An isoleucine at the end of a helix was the landmark of this site on the target, a bacterial DUF6471 domain-containing protein. Side chains from both halves of the starting antibody Fv converged on it.

Target sequence: MSQDWERKVKGMLKAELKRRDVTYQQLAEKLAVIGVSETPENIANKISRGRFSAVFLVQCLEVIGVTNVRLD

Starting Fv: VH: EVKLVESGEGLVKPGGSLKLSCAASGFTFSDYAMSWVRQTPEKRLDWVAYILRSPSITYYADTVKGRFTISRDNARNTLYLQMSSLKSEDTAMYYCTRFDLTRFSGLLDVWGTGTTVTVSS VL: DIVMTQSQKFMSTSVGDRVSVTCKASQNVGSMLAWYQQKSGQSPKVVIYSASNRFSGVPDRFTGSGSGTDFTLTISNVQSEDLAEYFCHQYSGVPQTFGGGTKLEIK

The predicted pose of the binder on its target:
């Protein structure tokens, strides 16, 4: 079901943020440095829905230093 | 020791071209975004450009957009700045800098020794 | 672009004194503010980041304060080796911008 996939994508991004101890406020600050304007509230909404774009995902991974993502 | 060393200094006429290089050592170059900052003879610091770990993602100050190209060779631990259509206002000391996006959220935490570009008739 | 203003171009002080260098941003930069020290003939070195955090190896006589638009670098018990120019720098977005610098002279 699409809800299961959304939960998986949400879990992937949240796990990387938690592993690196990055809050949504800090993520917003890091994204702003590369010209990506997001509020902590919008980040929270996007992540909770699990329906954010691939571009958003890659931008987040870039600013927190992730080079590889495991799908399992 | 973390170290950045620029080269390619030159005296060029307006409209000319010059390519700067920056050799990096003492850290994993490919893990970091990199930047160029210049300091004018009046000591004003001007951000020029940065390049992410993903080398296709670049950003430029409006004053150099279309004339300068930042690039990197991760295999050679080298940052580049290709400058063309040079103007007298491009005269400055050019610094290679480490753009620490992950640890310090974009702080320029390491600066090179600088290399001089002079644009004069 | 966010304009960073250091209204004091020159400051003169004596060893042992306390001095404060100010910086004002034209827009809210939160805490995304750094201070750099540049000694004659050298490249800039970061002293303070995130408005108030000392960079590694920086003596505790250097303190940063402020947030939003108004920032201060304070040097307590000034030493002769603190002779330098000090620049503020905002890194809250693109483009990053610098203050015009404040040259600290030791009598």
């Amino acid at each position: 079901m699409s809800q299961d996939w959304e939960r998986k994508v949400k879990g992937m991004l949240k796990a990387e943020l938690k592993r690196r101890d990055v809050t949504y406020q800090q993520l917003a600050e890091k994204l702003a440095v590369i010209g990506v304007s997001e509020t902590p509230e919008n980040i929270a909404n996007k992540i909770s829905r699990g329906r954010f774009s691939a571009v958003f995902l890659v931008q987040c991974l870039e600013v927190i230093g992730v080079t590889n993502v495991r799908l399992d | 020791e973390v170290k950045l060393v620029e080269s390619g200094e030159g005296l060029v006429k307006p409209g000319g071209s010059l390519k700067l290089s920056c050799a990096a050592s003492g850290f994993t170059f490919s893990d970091y975004a990199m930047s160029w900052v210049r300091q004018t003879p009046e000591k004003r610091l001007d951000w020029v450009a940065y390049i992410l770990r993903s080398p296709s993602i670049t950003y430029y100050a409006d004053t150099v957009k279309g004339r300068f190209t930042i690039s990197r060779d991760n295999a050679r631990n080298t940052l580049y700045l290709q400058m063309s259509s040079l103007k007298s206002e491009d005269t400055a000391m050019y610094y290679c800098t480490r753009f620490d996006l992950t640890r310090f959220s974009g702080l320029l935490d390491v600066w090179g020794t600088g290399t001089t570009v002079t644009v004069s008739s | 672009d966010i304009v960073m203003t250091q209204s004091q171009k020159f400051m003169s002080t004596s060893v042992g004194d306390r001095v404060s260098v100010t910086c004002k941003a034209s827009q809210n930069v939160g805490s995304m503010l750094a201070w750099y020290q540049q000694k004659s003939g050298q490249s800039p070195k970061v002293v303070i980041y995130s408005a108030s955090n000392r960079f590694s190896g920086v003596p505790d006589r250097f303190t940063g304060s402020g947030s939003g638009t108004d920032f201060t670098l304070t040097i307590s018990n000034v030493q002769s080796e603190d002779l330098a120019e000090y620049f503020c720098h905002q890194y809250s977005g693109v483009p990053q911008t610098f203050g015009g610098g404040t040259k600290l002279e030791i009598k």

All structures and outcomes here were computed rather than measured, with each effect judged by comparing predicted interfaces. Antibody residues are marked HC (heavy chain) or LC (light chain) and numbered sequentially along each chain; unmarked residues belong to the target.

At the start, HC Leu52, HC Tyr59, HC Leu101 and LC Val94 surrounded that isoleucine, Ile34, while HC Phe99 lay against Val33. Lys30 and Glu62 provided charged partners nearby. Each mutation was made in the best design so far, called the reference.

## Trial 1: HC Y50F

HC Tyr50, in CDR-H2, only grazed Val33 and Ile34. The model suggested that replacing it with phenylalanine enhanced recognition of the target, and the mutation was kept. The ring now packed against Ile34, although HC Leu101 lost contact with Val63. Removing the hydroxyl probably made a better match to this nonpolar patch.

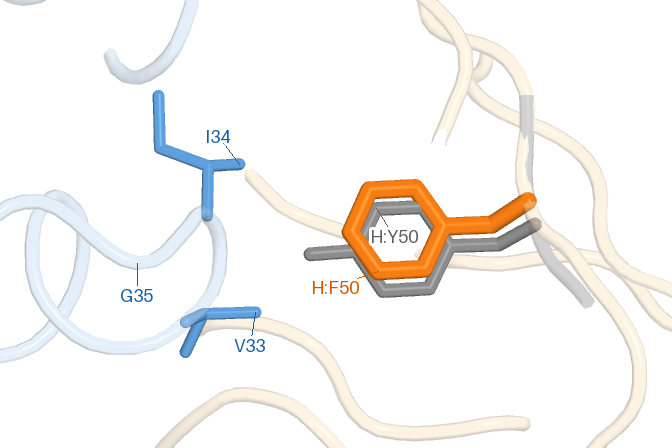
HC Y50F beside Val33, Ile34 and Gly35, with the old side chain gray, the new one orange and target residues blue. Throughout, dashed lines are the polar contacts of just the one model drawn; the text goes by what most predictions agree on, which may be fewer bonds.

## Trial 2: HC L52I

In the new reference, HC Leu52 of CDR-H2 rested against Glu62. Introducing isoleucine produced a predicted loss in binding. The Glu62 contact survived and LC Val94 even reached Gly35, so the contacts did not explain the loss. Leucine's shape may simply have fitted better.

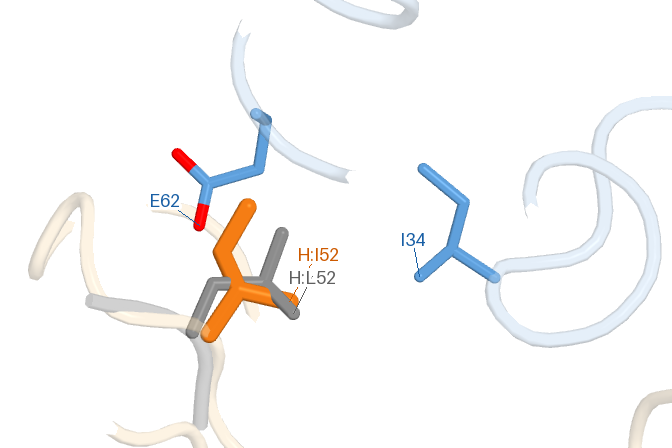
HC L52I with Ile34 and Glu62.

## Trial 3: HC L101Q

HC Leu101, in CDR-H3, covered Val33 and Ile34 while its backbone hydrogen-bonded to Lys30. When glutamine was introduced, the modelled complex was weaker. The new residue made no stable contact, and HC Arg53 lost a hydrogen bond to the Val66 backbone. A polar amide was presumably a poor partner for two aliphatic side chains.

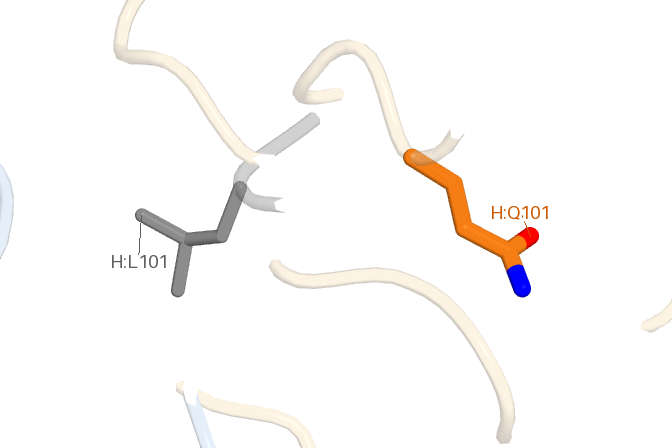
HC L101Q, with the old binder laid onto the new pose and no target residue near enough to draw.

## Trial 4: HC R53L

HC Arg53, in CDR-H2, formed a salt bridge with Glu62, hydrogen-bonded to the backbones of Glu62 and Val66, and lay against Gly65. The leucine mutant was predicted to be affinity-neutral and was not kept. It retained the Gly65 contact, the backbones of HC Leu53 and HC Ser54 bonded to Glu62, and HC Leu101 regained Val63. These gains may have offset the loss of arginine's polar contacts.

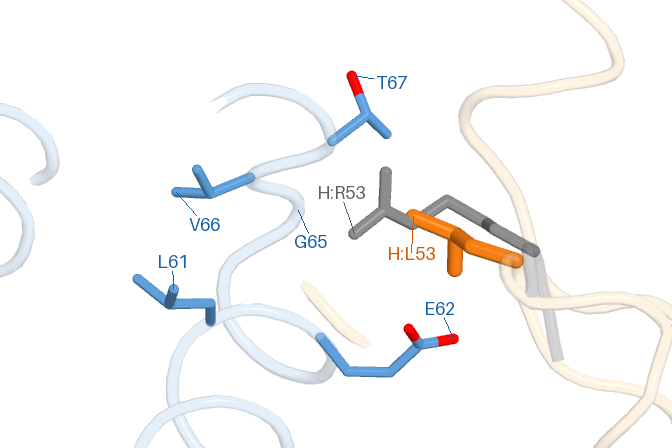
HC R53L with Leu61, Glu62, Gly65, Val66 and Thr67.

## Trial 5: HC S105A

HC Ser105, in CDR-H3, only brushed Lys30 and Val33 in this reference. With alanine there, predicted binding held, and the reference stayed unchanged. Alanine made a glancing contact with Val33, and the hydroxyl had apparently contributed little at this stage.

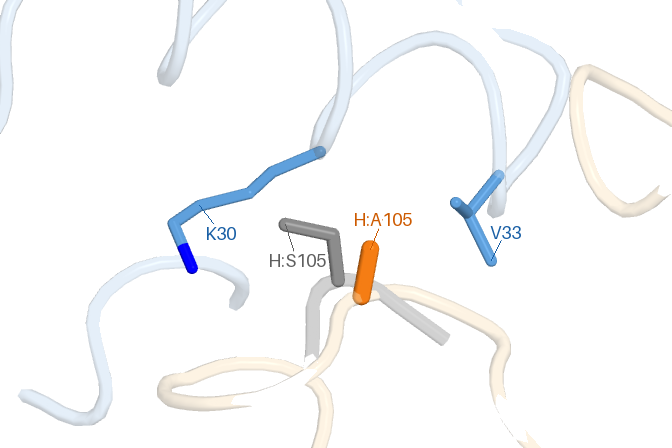
HC S105A near Lys30 and Val33.

## Trial 6: LC G93F

LC Gly93, in CDR-L3, sat just within reach of Ala32 and Val33. The computed affinity of the phenylalanine variant came out behind the reference. The ring did settle on Ala32, so the cost was not evident in the contacts; the loop may have needed glycine's flexibility or small size.

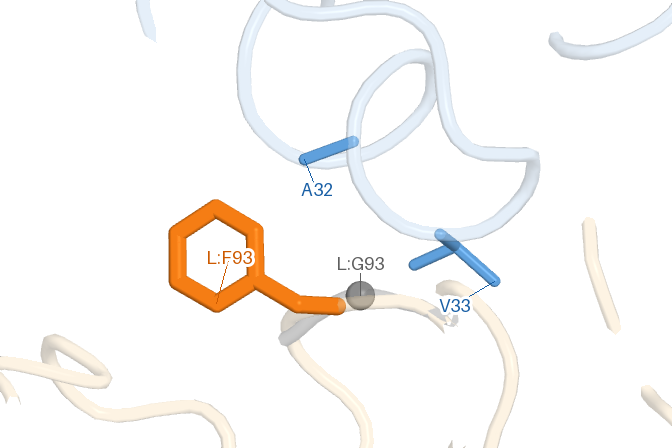
LC G93F with Ala32 and Val33.

## Trial 7: LC M32I

LC Met32, in CDR-L1, packed against Glu29. The model suggested that isoleucine left recognition essentially unaffected, and methionine was retained. The shorter side chain scarcely reached Glu29, and HC Arg53 lost its bond to Val66, implying that neither contact counted for much here.

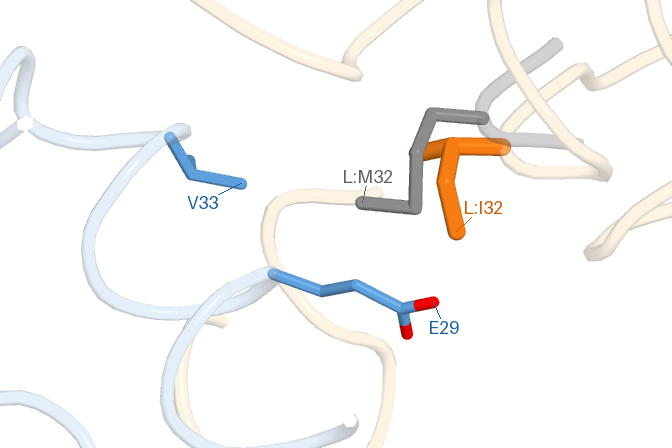
LC M32I with Glu29 and Val33.

## Trial 8: HC S54R

HC Ser54, in CDR-H2, hydrogen-bonded to Glu62. Placed in the reference, arginine produced a loss in computed binding. Despite its complementary charge, it formed no salt bridge and merely skimmed Glu62, while LC Met32 came away from Glu29. Arginine was probably too long to use a partner that serine already reached.

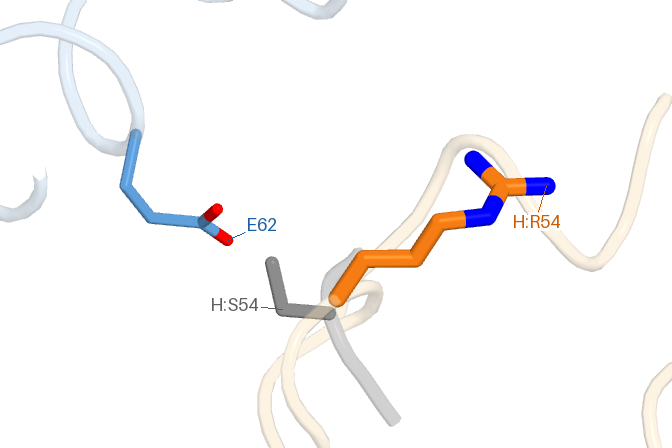
HC S54R beside Glu62.

## Trial 9: HC L101I

HC Leu101 still lay over Val33 and Ile34, its backbone bonded to Lys30. When isoleucine was introduced, the predicted complex was tighter, and this became the reference. The backbone bond persisted while the packing shifted to Val63. Unlike glutamine, isoleucine kept the position hydrophobic, and branching nearer the backbone may have improved the fit.

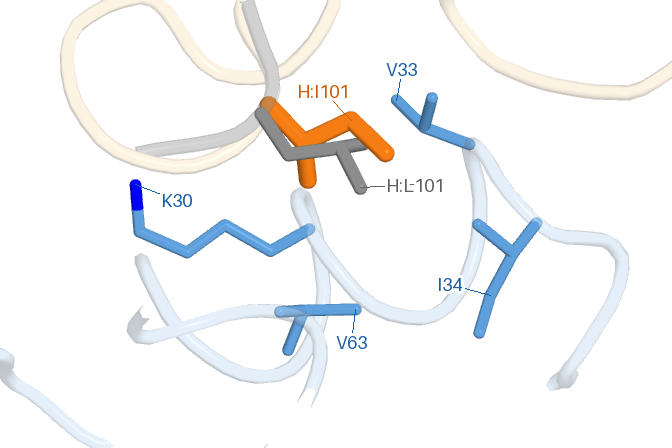
HC L101I with Lys30, Val33, Ile34 and Val63.

## Trial 10: HC R53L

With HC Ile101 in place, HC Arg53 held Glu62 through packing, hydrogen bonds and a salt bridge, and also contacted Gly65 and Val66. In this background the leucine mutant was predicted to be affinity-reducing. It kept only its backbone bond to Glu62 and its packing on Gly65, and HC Ser54 again gained a backbone bond to Glu62. Arginine now already bonded to Glu62 through its own backbone, so leucine perhaps had less compensation to offer than before.

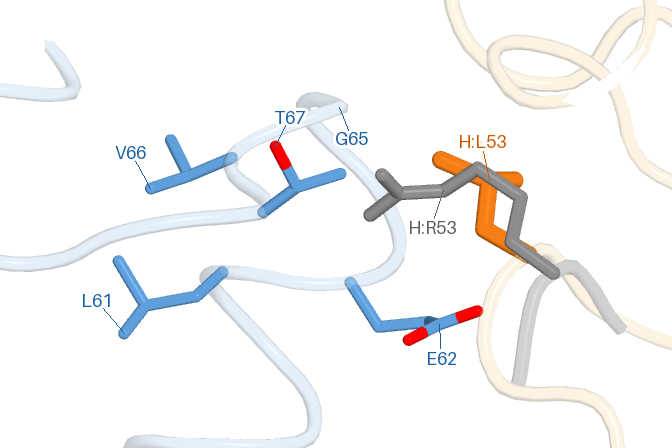
HC R53L beside Leu61, Glu62, Gly65, Val66 and Thr67.

## Trial 11: HC S105D

In this reference, HC Ser105 hydrogen-bonded to Lys30. On mutation to aspartate, predicted binding worsened sharply. A salt bridge to Lys30 did form, but LC Met32 lost its contact with Glu29. The ion pair may not have repaid the cost of stripping water from a carboxylate, particularly with the acidic Glu29 nearby.

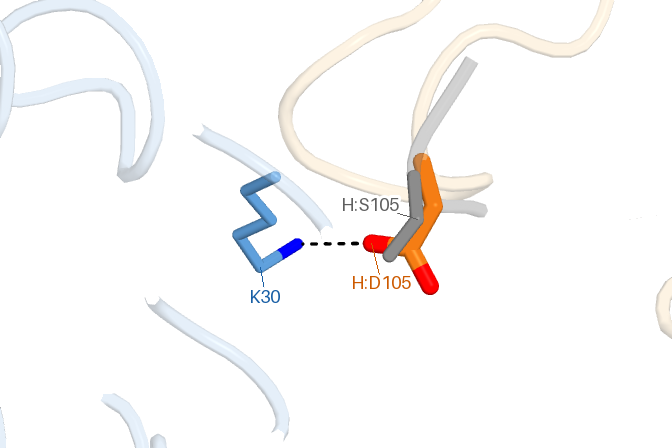
HC S105D beside Lys30.

## Trial 12: LC Y91V

LC Tyr91, in CDR-L3, made only marginal contact with Val33. The predicted affinity of the valine variant came out far ahead, and the mutation was carried forward. LC Val91 packed against Val33, HC Ile101 joined it there, and HC Arg53 gained a hydrogen bond to the Leu61 backbone. Gains in both chains suggested that the bulky ring had kept the target from seating fully.

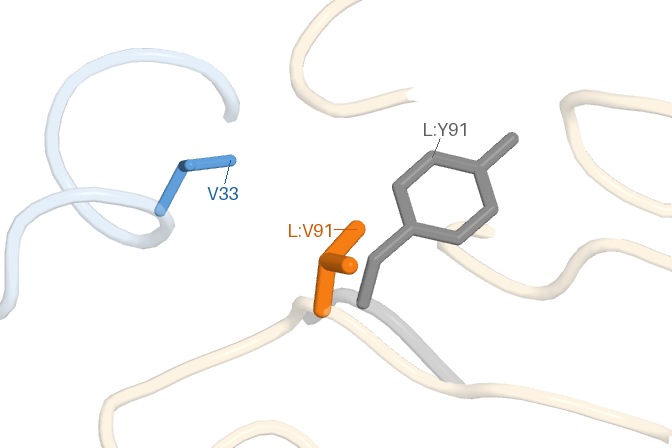
LC Y91V beside Val33.

## Trial 13: HC G106D

HC Gly106, in CDR-H3, lay at the edge of contact with Val33. The model suggested that aspartate severely hindered recognition. It found no steady partner, HC Ser105 lost its bond to Lys30, and HC Arg53 lost both its Leu61 bond and its packing on Glu62. There was probably little tolerance for added bulk or charge so close to Val33.

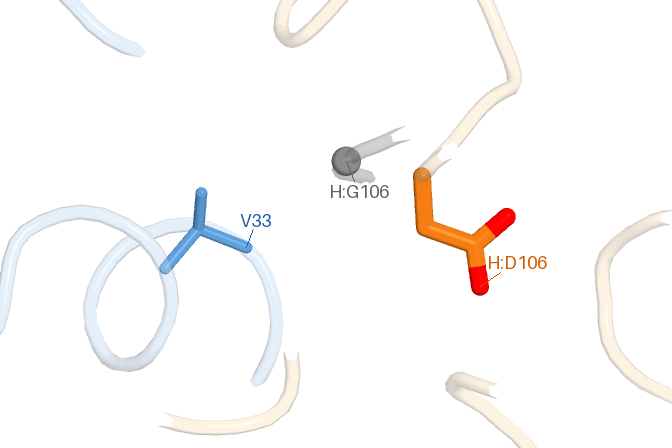
HC G106D near Val33.

## Trial 14: LC V91F

LC Val91 sat against Val33. Introducing phenylalanine produced a loss in modelled binding. Like the original tyrosine, it hardly touched Val33, which pointed to the ring's bulk, rather than just the hydroxyl, as the likely obstacle.

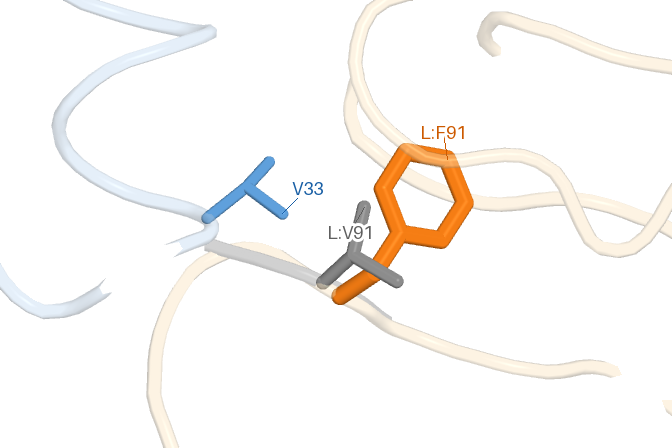
LC V91F beside Val33.

## Trial 15: HC L52A

HC Leu52 now spanned Ile34 and Glu62. When it was trimmed to alanine, the predicted complex was much weaker. The methyl group missed Ile34 and only grazed Glu62. Together with the isoleucine result, this suggested that both the reach and the shape of leucine mattered.

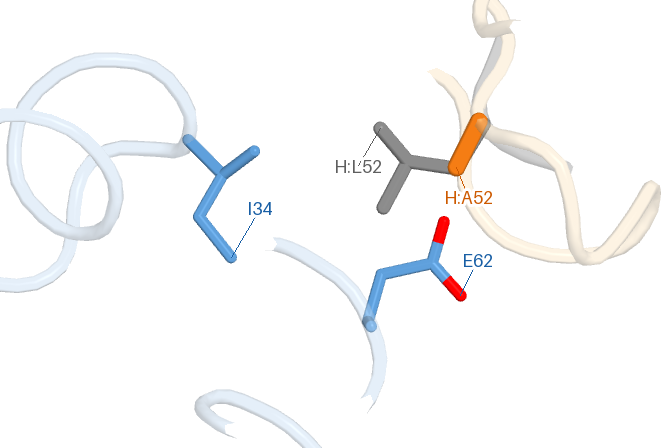
HC L52A with Ile34 and Glu62.

## Trial 16: HC S105L

HC Ser105 still hydrogen-bonded to Lys30. The prediction classed the leucine mutant as affinity-reducing. Leucine exchanged that bond for packing against Glu29 and Lys30, and LC Val94 reached Gly35, but LC Val91 left Val33 and HC Arg53 lost its Leu61 bond. The larger side chain may have nudged the target out of its close fit.

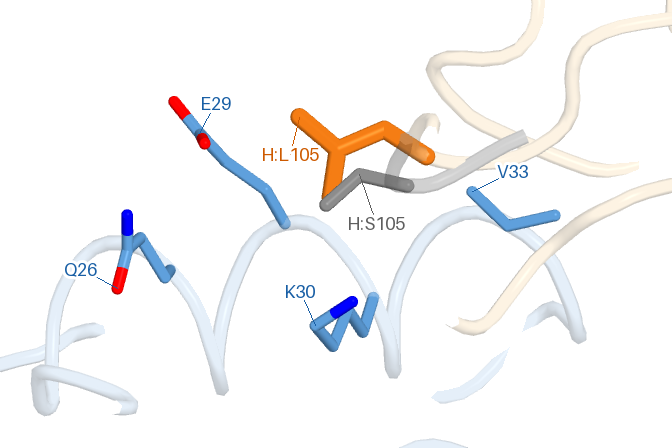
HC S105L with Gln26, Glu29, Lys30 and Val33.

## Trial 17: HC R53Q

HC Arg53 bonded to the backbones of Leu61, Glu62 and Val66, packed against Glu62 and Gly65, and maintained its salt bridge. With glutamine in its place, computed binding held about level, and the reference was retained. Glutamine preserved the packing and hydrogen bonds with Glu62, and HC Ser54 added a backbone bond to the same residue. The charge therefore seemed dispensable as long as Glu62 remained well engaged.

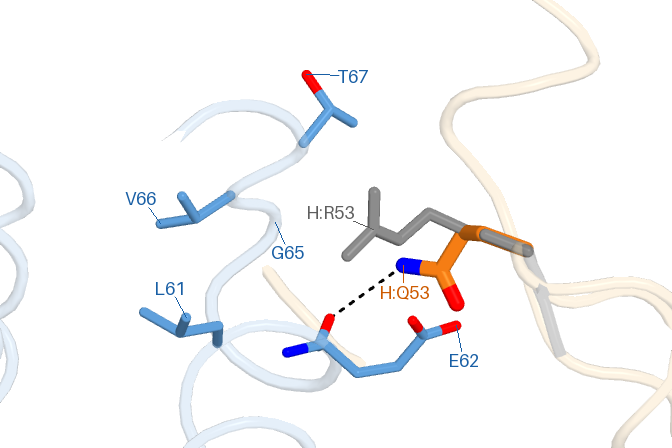
HC R53Q with Leu61, Glu62, Gly65, Val66 and Thr67.

## Trial 18: HC Y59W

HC Tyr59, in CDR-H2, both leaned on Ile34 and hydrogen-bonded to its backbone. The predicted affinity of the tryptophan variant came out far behind the reference. Tryptophan made no lasting contact, and HC Ile101 and LC Val91 both lost Val33. The larger indole, lacking tyrosine's hydroxyl, probably disturbed the fit of the whole hydrophobic patch.

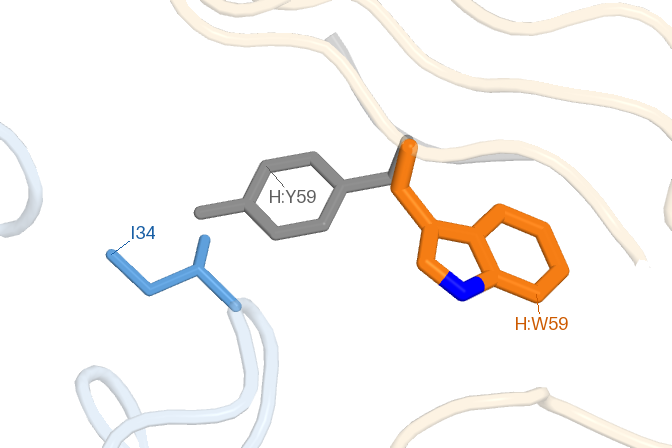
HC Y59W beside Ile34.

## The resulting design

The best design combined HC Y50F, HC L101I and LC Y91V. It was predicted to bind far better than the starting Fv, and its interface was modelled with confidence.

Final Fv: VH: EVKLVESGEGLVKPGGSLKLSCAASGFTFSDYAMSWVRQTPEKRLDWVAFILRSPSITYYADTVKGRFTISRDNARNTLYLQMSSLKSEDTAMYYCTRFDITRFSGLLDVWGTGTTVTVSS VL: DIVMTQSQKFMSTSVGDRVSVTCKASQNVGSMLAWYQQKSGQSPKVVIYSASNRFSGVPDRFTGSGSGTDFTLTISNVQSEDLAEYFCHQVSGVPQTFGGGTKLEIK

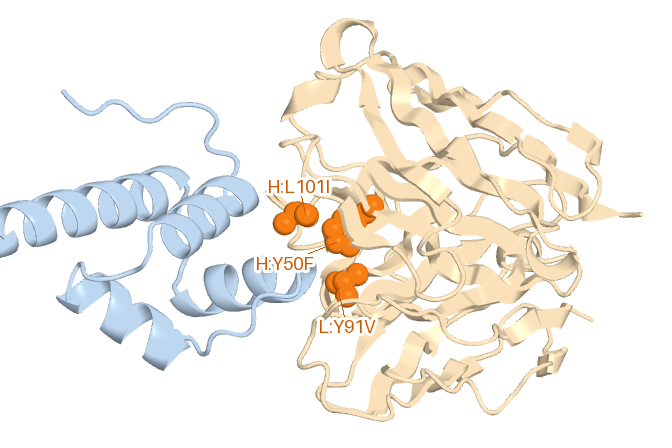
The whole final complex, with the target pale blue, the binder pale orange and the side chains that differ from the start as orange spheres.

## What the target asked of a binder

The predictions favored a close-fitting hydrophobic surface around Val33 and Ile34. HC Phe99, HC Ile101 and LC Val91 met Val33, while HC Phe50, HC Leu52, HC Tyr59 and LC Val94 enclosed Ile34. Among the residues tried, the preferences were a small aliphatic side chain at LC 91, isoleucine at HC 101, a ring without a hydroxyl at HC 50, leucine at HC 52 and a hydrogen-bonding tyrosine at HC 59.

Around that core, they favored well-placed hydrogen bonds over added charge. Lys30 was held by the backbones of HC Ile101 and HC Thr102 and by HC Ser105, a position best kept small and neutral. Glu62 was best served by serine at HC 54 and a long polar residue, arginine or glutamine, at HC 53.

They disfavored aromatic rings at LC 91 and LC 93, tryptophan at HC 59, a polar amide at HC 101, and new charges at HC 54, HC 105 or HC 106. An extra contact, even a salt bridge, did not guarantee better predicted binding, and the largest computed gain came from making a side chain smaller.